The nanobody covers a mostly helical patch on a DUF4287 domain-containing protein from Alphaproteobacteria. One helix forms the middle of this surface, with small and nonpolar residues set among an aspartate, an arginine and a histidine, and a proline-containing loop lies at either end.

Target sequence: MFAPPCDRIGNYAENRFDHGMTDAPIKGPASYFPSIEKKYGRPIADWQGIVRAHYPAKHMELVAILKSEHGLGHGHANAIVAHALAEDKV

Starting nanobody: EVQLVESGGGVVQPGRSLRLSCAASGFRFRLYPMHWVRQAPGKGLEWIGNIMASGYKEYNPSLKSLVTISRDDSTNTLYLQMNSLRAEDTAIYYCARLPTLTPLAILSRGAGSYWGKGTLVTVSS

Structure prediction before any mutation:
């Protein structure tokens, strides 16, 4: 699944319907991480390393780098960046 | 402060192997991709490869059969193993933390780029 844009088309990925209701869901940007790893074939740690290597670039520039240089969809790139910035308190 | 210190260079005979080390400090080494780059006398910089936080590696296709990059996150050390050395492998070898992963990383000069001082490898023929 390529990531939908962050502009929120009202029908976000329909395959998100339920059946993980029996598990505690991962909240926030990390909820995308399993689909990101599956789609792009890299552990999240590697994407976050790429983000960190571009500091002090800011949130939107980091998202643009992941999209333009590495082909990530917008929502997936945003999730990776948001999580890394939150972890690093930036 | 970010510091990168290469070691292990020296004079070696053609056909021999050599392992270079890069001691990293001043940052959370385990979280960053790291690069090796070399510069032969009178030539520009040549990207050798990188290694990701996960251990995944990418190499310059022309050098891939000759080199292996590894890392030890417990000692904050990056390694370059070079085999079957030739006279043309004579160069200053640098470790670097760079803001991109492509071979264009060798153009990184500004903020976010950290280079060691290099270690000289001379392959005598």

All structures and binding outcomes here are computational estimates, and none has been measured. Residues are numbered sequentially along each chain, not by an antibody scheme. Each step mutates the best nanobody so far, called the template, in or around its binding loops, CDR1, CDR2 and CDR3.

What does Gly112Leu do in CDR3? The glycine only grazes the target's Ala53 and Tyr55.

Prediction: A gain, and the variant becomes the template. Leu112 rests against target His54, probably supplying a contact that glycine has no side chain to make. Elsewhere, the binder's Met52 and Tyr56 ease away from target Ile50 and Arg42, respectively.

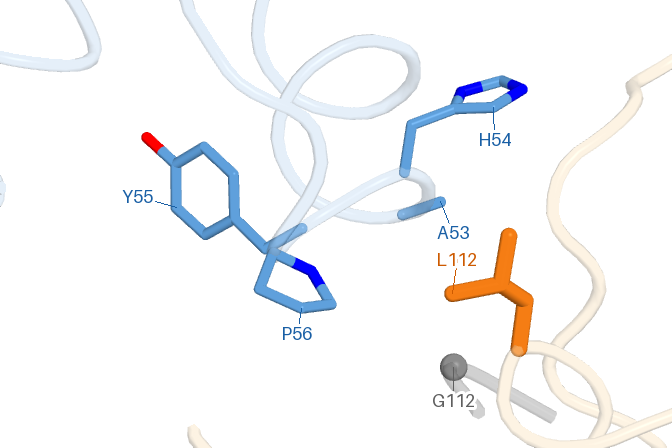
Gly112Leu beside target Ala53, His54, Tyr55 and Pro56, with the old side chain gray, the new one orange and target residues blue. The close-ups each come from a single predicted structure, whose polar contacts are dashed; only those that persist from model to model count as bonds in the text.

How does Tyr56Trp fare? This CDR2 tyrosine now only brushes target Arg42 and Asp46.

Prediction: About level, so the template stays. The larger ring lies against target Gly41, Arg42 and Pro43, but the added contact brings no clear computed benefit.

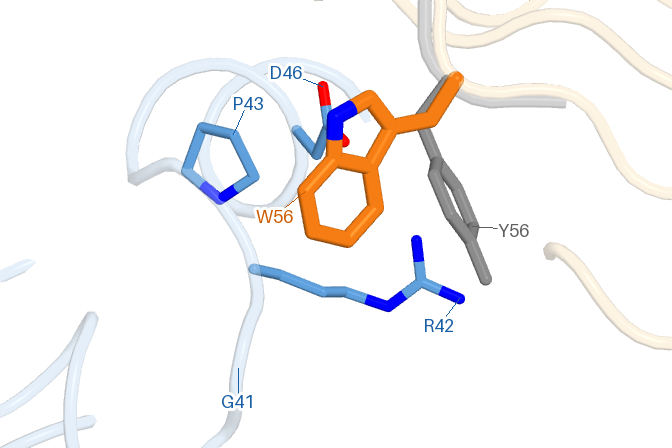
Tyr56Trp near target Gly41, Arg42, Pro43 and Asp46.

What follows from Met52Lys? The CDR2 methionine leans on target Asp46.

Prediction: A large loss, with no reliable placement of the nanobody. Lysine might seem a natural partner for aspartate, but stripping water from its charge may cost more than the pairing returns, and target Arg42 is also nearby.

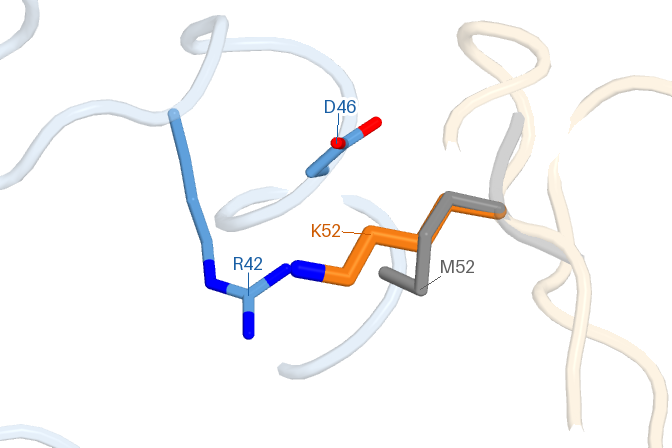
Met52Lys overlaid on the template's pose, with target Arg42 and Asp46.

And Met52Leu, at the same contact with target Asp46?

Prediction: Superior by the score, and carried forward. Leucine keeps that contact, which suggests that a nonpolar side chain suits the spot. The binder's Ala53 now meets target Ala45 and makes a backbone hydrogen bond to target Asp46, while binder Glu58 loses its salt bridge to target Arg42.

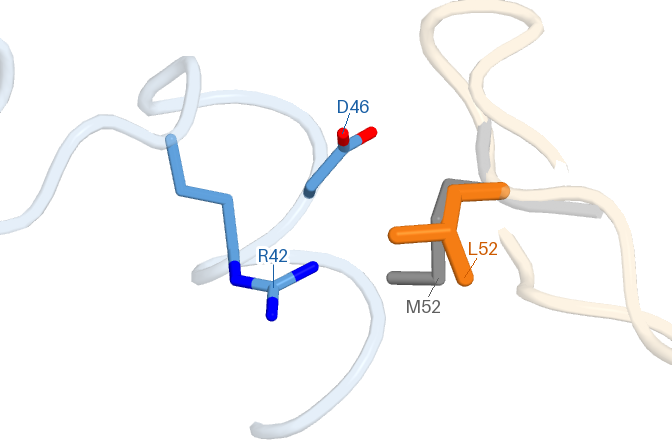
Met52Leu next to target Arg42 and Asp46.

What happens with Tyr32Ile in CDR1? The tyrosine lies across target Arg52 and Ala53.

Prediction: The mutation is expected to destabilize the complex. Isoleucine reaches Arg52 but no longer Ala53, and binder Ser54 slips off target Pro43. A side chain that branches close to the backbone may be poorly shaped to span both of tyrosine's partners.

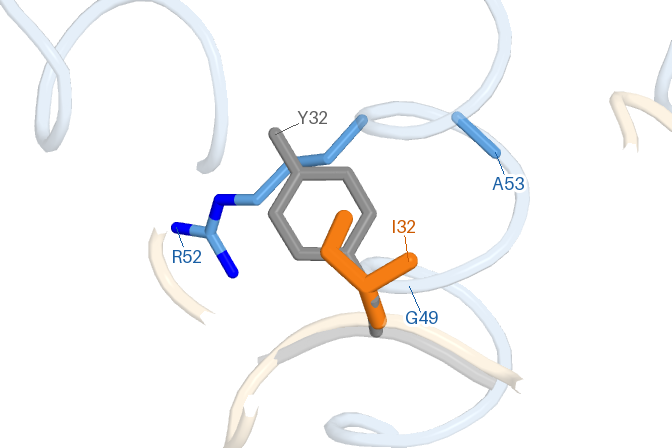
Tyr32Ile with target Gly49, Arg52 and Ala53.

Where does Leu98Thr lead? This CDR3 leucine makes only glancing contact with target Ala53.

Prediction: To a loss. Threonine is just as marginal at the interface, and binder Pro99 even gains contact with target Ala53, so the contacts do not explain the result. Leucine may help support the loop's shape.

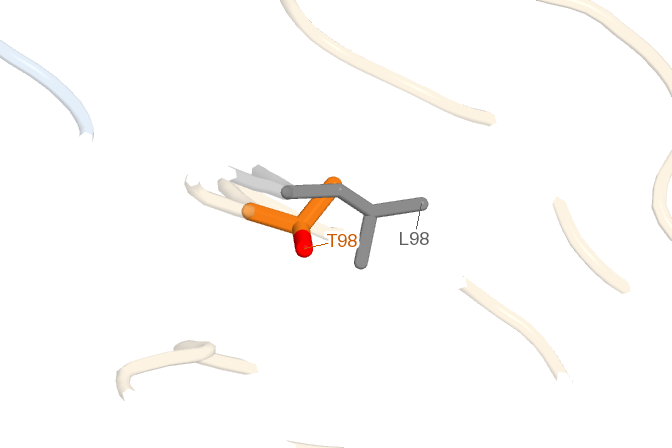
Leu98Thr, with no target residue close enough to be drawn.

What about Leu31Tyr + Leu52Glu + Leu112Ala? These leucines, one in each CDR, touch target Arg52, Asp46 and His54, respectively.

Prediction: Far inferior by the score, and the model finds no convincing complex. Glutamate beside target Asp46 could cause repulsion, but the bulkier residue at 31 and the smaller one at 112 may share the blame.

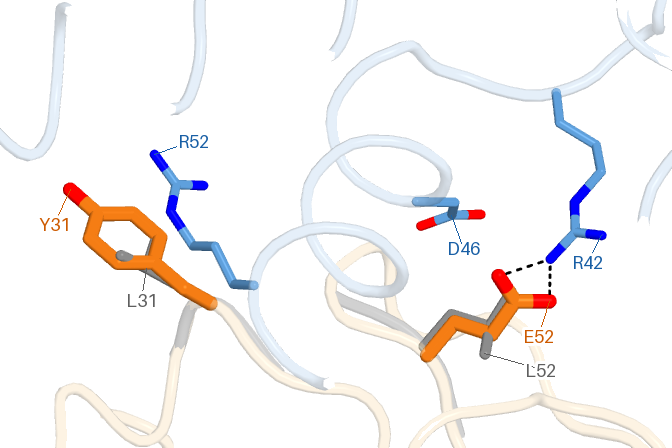
Leu52Glu and Leu31Tyr with target Arg42, Asp46 and Arg52.

How does Arg28Thr + Pro33Asn + Leu112Asn compare? In CDR1, Arg28 forms a salt bridge with target Asp88 while sitting near the like charge of target Arg52, and Pro33 covers target Gly49. Leu112 rests on target His54.

Prediction: A large loss, leaving the binding geometry uncertain. Giving up a salt bridge while making two nonpolar contact residues polar is a plausible cause, though the effects cannot be separated.

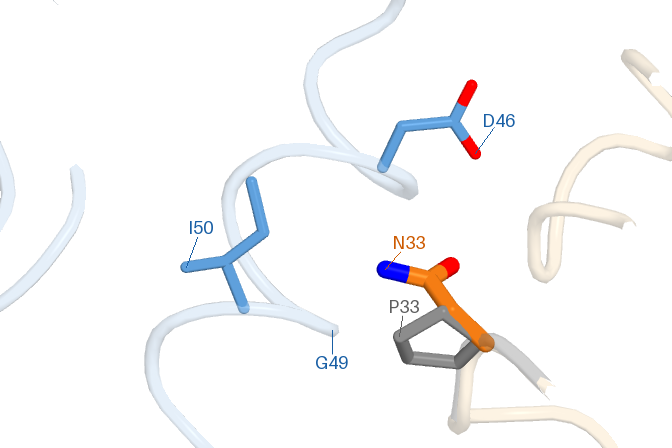
Pro33Asn overlaid on the template's pose, near target Asp46, Gly49 and Ile50.

What does Tyr32Thr do where the ring spans target Arg52 and Ala53?

Prediction: It greatly destabilizes the modelled complex, and no dependable pose emerges. Threonine branches early like isoleucine but is smaller and more polar, so it probably covers this stretch of helix even less well.

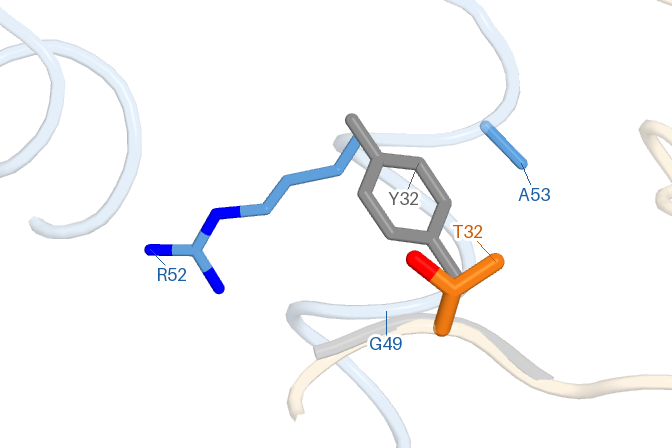
Tyr32Thr placed on the template's pose, with target Gly49, Arg52 and Ala53.

What comes of Leu52Met + Ala53Pro + Leu101Thr? Leu52 touches target Asp46. The binder's Ala53 sits against target Ala45 and has a backbone hydrogen bond to Asp46, while Leu101 in CDR3 meets target Ile50.

Prediction: A gain, and all three enter the template. Met52 reaches both Asp46 and Ile50 on the target, Pro53 fits against Ala45 and Asp46, and Thr101 retains the Ile50 contact. Proline cannot donate a backbone hydrogen bond, but it may compensate by stiffening CDR2. No single mutation can be given the credit.

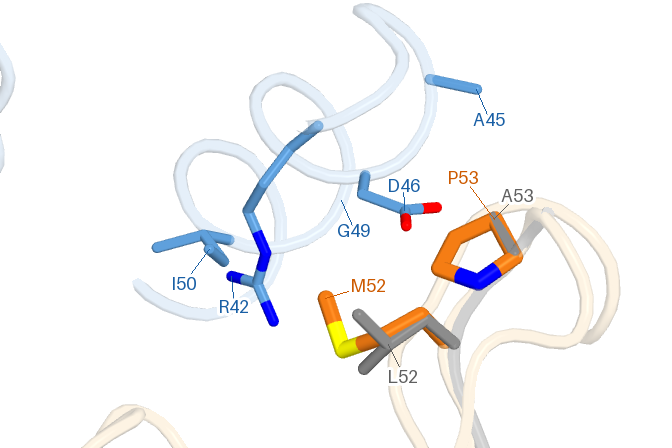
Ala53Pro and Leu52Met among target Arg42, Ala45, Asp46, Gly49 and Ile50.

How does Tyr32Asn + Glu58Asp + Pro99Glu turn out? Tyr32 covers target Arg52 and Ala53, and Glu58 in CDR2 again pairs with target Arg42 in this template. Pro99 in CDR3 lies against target His54 and has a backbone hydrogen bond to it.

Prediction: This variant is far inferior by the score. Asn32 scarcely reaches tyrosine's partners and Asp58 has no consistent target contact, while Glu99 preserves both interactions with His54. The shortened side chains at 32 and 58 are the likelier causes, though neither is tested alone.

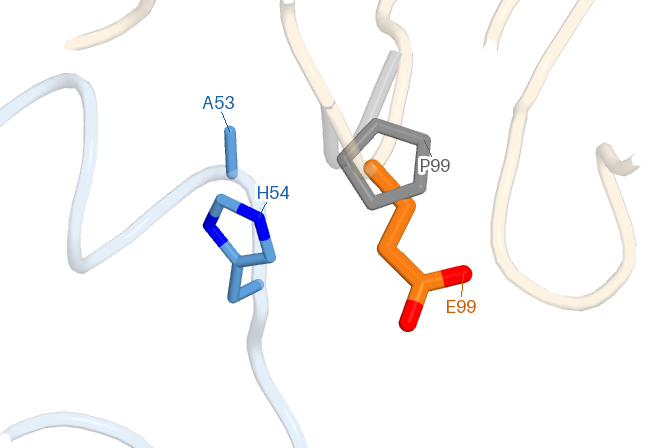
Pro99Glu near target Ala53 and His54, with the template laid onto the variant's pose.

What is the effect of Thr100Gly? This CDR3 threonine skims target His54 and Glu69.

Prediction: Glycine is expected to stabilize the complex and joins the template. It makes only faint contact with His54, so no new interaction accounts for the gain. Its backbone freedom might let the loop settle more comfortably.

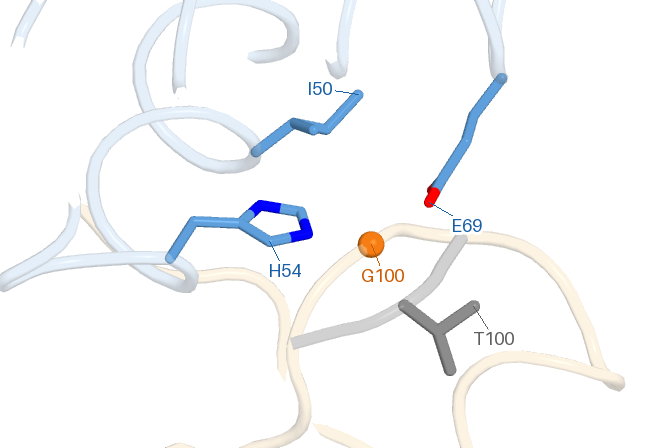
Thr100Gly with target Ile50, His54 and Glu69.

What changes with Ser54Lys in CDR2? The serine touches target Pro43 and hydrogen-bonds to target Asp46 through both backbone and side chain.

Prediction: A large loss, without a trustworthy bound arrangement. A long lysine probably cannot reproduce serine's close hydrogen bonding, even though its charge complements the aspartate.

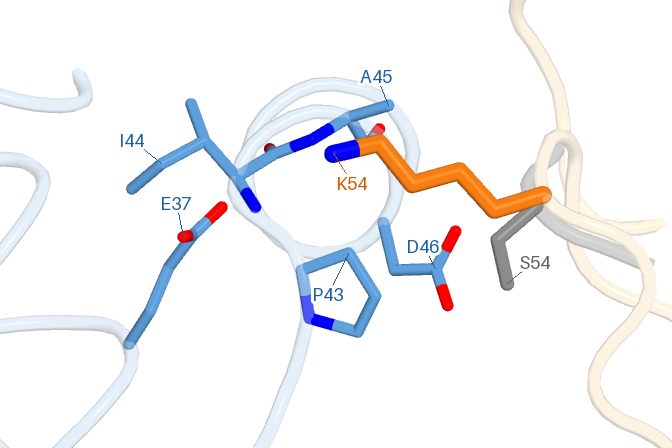
Ser54Lys overlaid on the template's pose, with target Glu37, Pro43, Ile44, Ala45 and Asp46.

How does Leu112Ser fare, given that the leucine rests on target His54?

Prediction: Serine is superior by the score and is kept. It hydrogen-bonds to the backbone of target His54 and Tyr55, and binder Ala111 now settles against target Pro56. Where the helix gives way to a loop, exposed backbone groups appear to reward a small hydroxyl more than leucine's nonpolar contact.

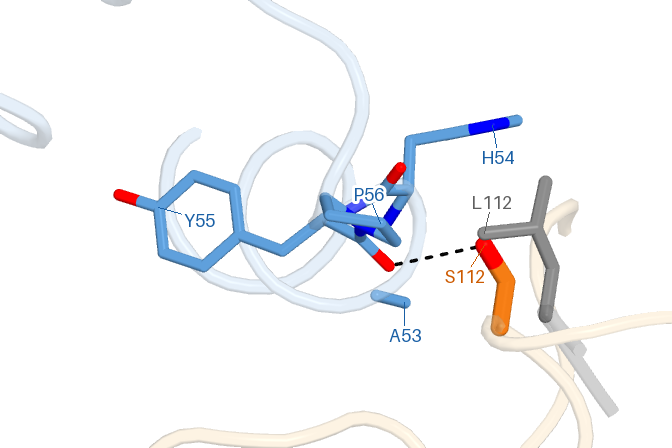
Leu112Ser beside target Ala53, His54, Tyr55 and Pro56.

What results from Leu31Arg + Pro33Ala + Ser112Glu? Leu31 contacts target Arg52, Pro33 covers target Gly49, and Ser112 bonds to the target backbone at His54 and Tyr55.

Prediction: Together they strongly destabilize the modelled complex. Arg31 gains a salt bridge to target Glu87 but presses against the positive Arg52. Ala33 makes no lasting contact, and Glu112 lies against target Tyr55 and Pro56 without serine's hydrogen bonds. The binder's Tyr32, Pro99 and Ala111 also lose their packing against target Ala53, His54 and Pro56, respectively. One new charge pair apparently cannot offset such widespread loosening.

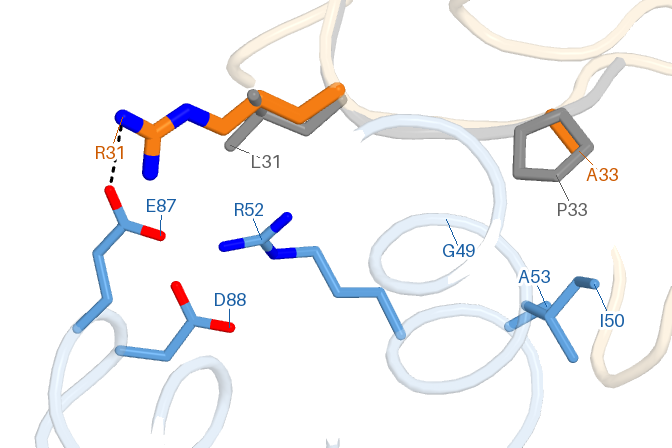
Leu31Arg and Pro33Ala with target Gly49, Ile50, Arg52, Ala53, Glu87 and Asp88.

What does Leu31Asp do at the contact with target Arg52?

Prediction: Essentially no change, and leucine stays. Aspartate still touches Arg52 but forms no salt bridge with it, while binder Arg28 loses its bridge to target Asp88. Placing opposite charges side by side does not guarantee a predicted gain.

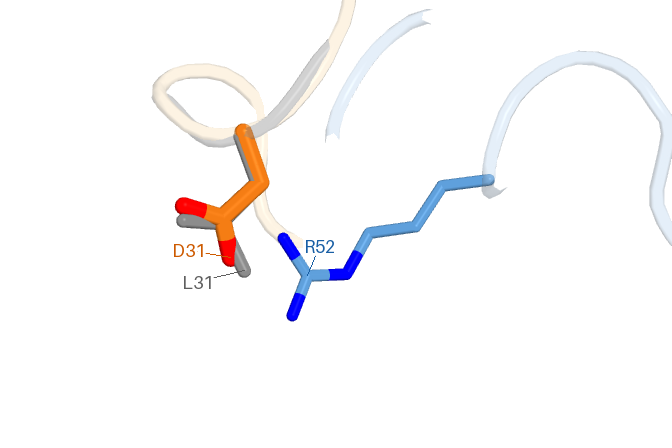
Leu31Asp next to target Arg52.

How does Tyr32Leu compare, replacing the ring that lies over target Arg52 and Ala53?

Prediction: Roughly a tie, so the template keeps tyrosine. Leucine holds both contacts, although binder Pro53 loses touch with target Ala45. Set beside isoleucine and threonine, tried on an earlier template, this suggests that reach and shape matter more here than aromaticity.

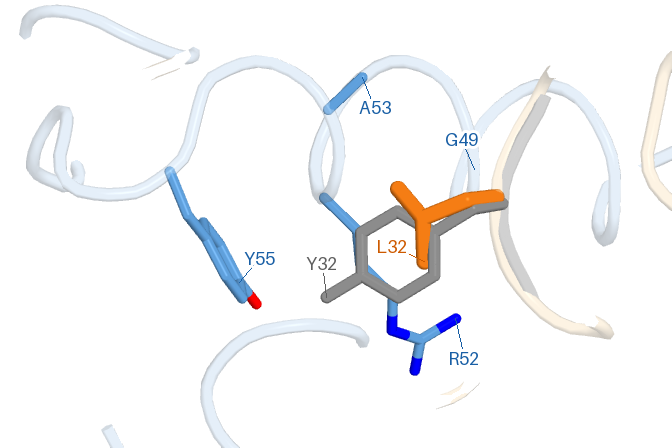
Tyr32Leu with target Gly49, Arg52, Ala53 and Tyr55.

What does Met52Lys do on this template, where methionine touches both Asp46 and Ile50 of the target?

Prediction: Again a large loss, and the nanobody cannot be placed with confidence. The same result in two backgrounds supports the inference that this position favors an uncharged, nonpolar side chain.

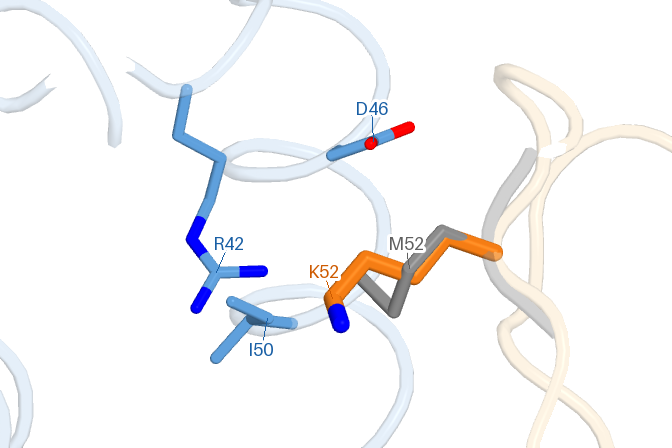
Met52Lys laid onto the template's pose, near target Arg42, Asp46 and Ile50.

The best design of the series is the template left by the Leu112Ser step. It differs from the start by Ala53Pro + Thr100Gly + Leu101Thr + Gly112Ser, with position 52 back at methionine. It is far superior to the start by the score, and its interface is modelled with confidence.

Final nanobody: EVQLVESGGGVVQPGRSLRLSCAASGFRFRLYPMHWVRQAPGKGLEWIGNIMPSGYKEYNPSLKSLVTISRDDSTNTLYLQMNSLRAEDTAIYYCARLPGTTPLAILSRGASSYWGKGTLVTVSS

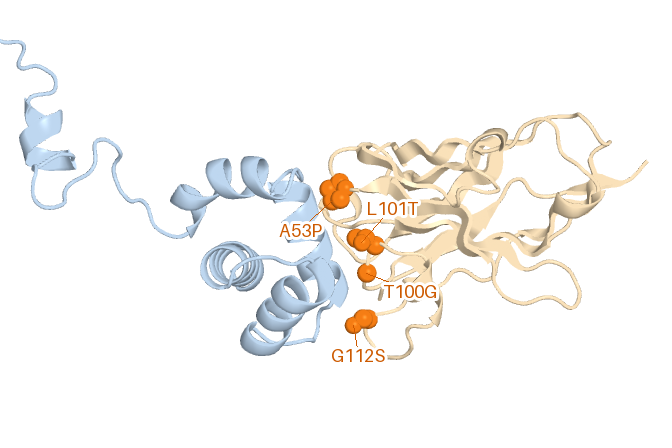
The whole final complex, with the target pale blue, the binder pale orange and side chains that differ from the start as orange spheres.

The predictions favor a binder that fits closely along the target's helix, with a small hydrogen-bonding residue at each end: Ser54 for target Asp46, and Ser112 for the backbone of target His54 and Tyr55. Between them, they favor methionine or leucine at binder position 52, and tyrosine or leucine at 32 to span target Arg52 and Ala53. In CDR3, Leu98 and Gly100 are each preferred to threonine despite making little contact.

The best design also sets Pro33 on target Gly49, Pro53 on target Ala45 and Asp46, Pro99 on target His54 and Thr101 on target Ile50, and pairs Arg28 with target Asp88, though none of these choices is tested alone. Binder positions 31 and 56 show some latitude. The changes to avoid, by these predictions, are lysine at 52 or 54, probably any charge at 52, and short polar or early-branching side chains at 32.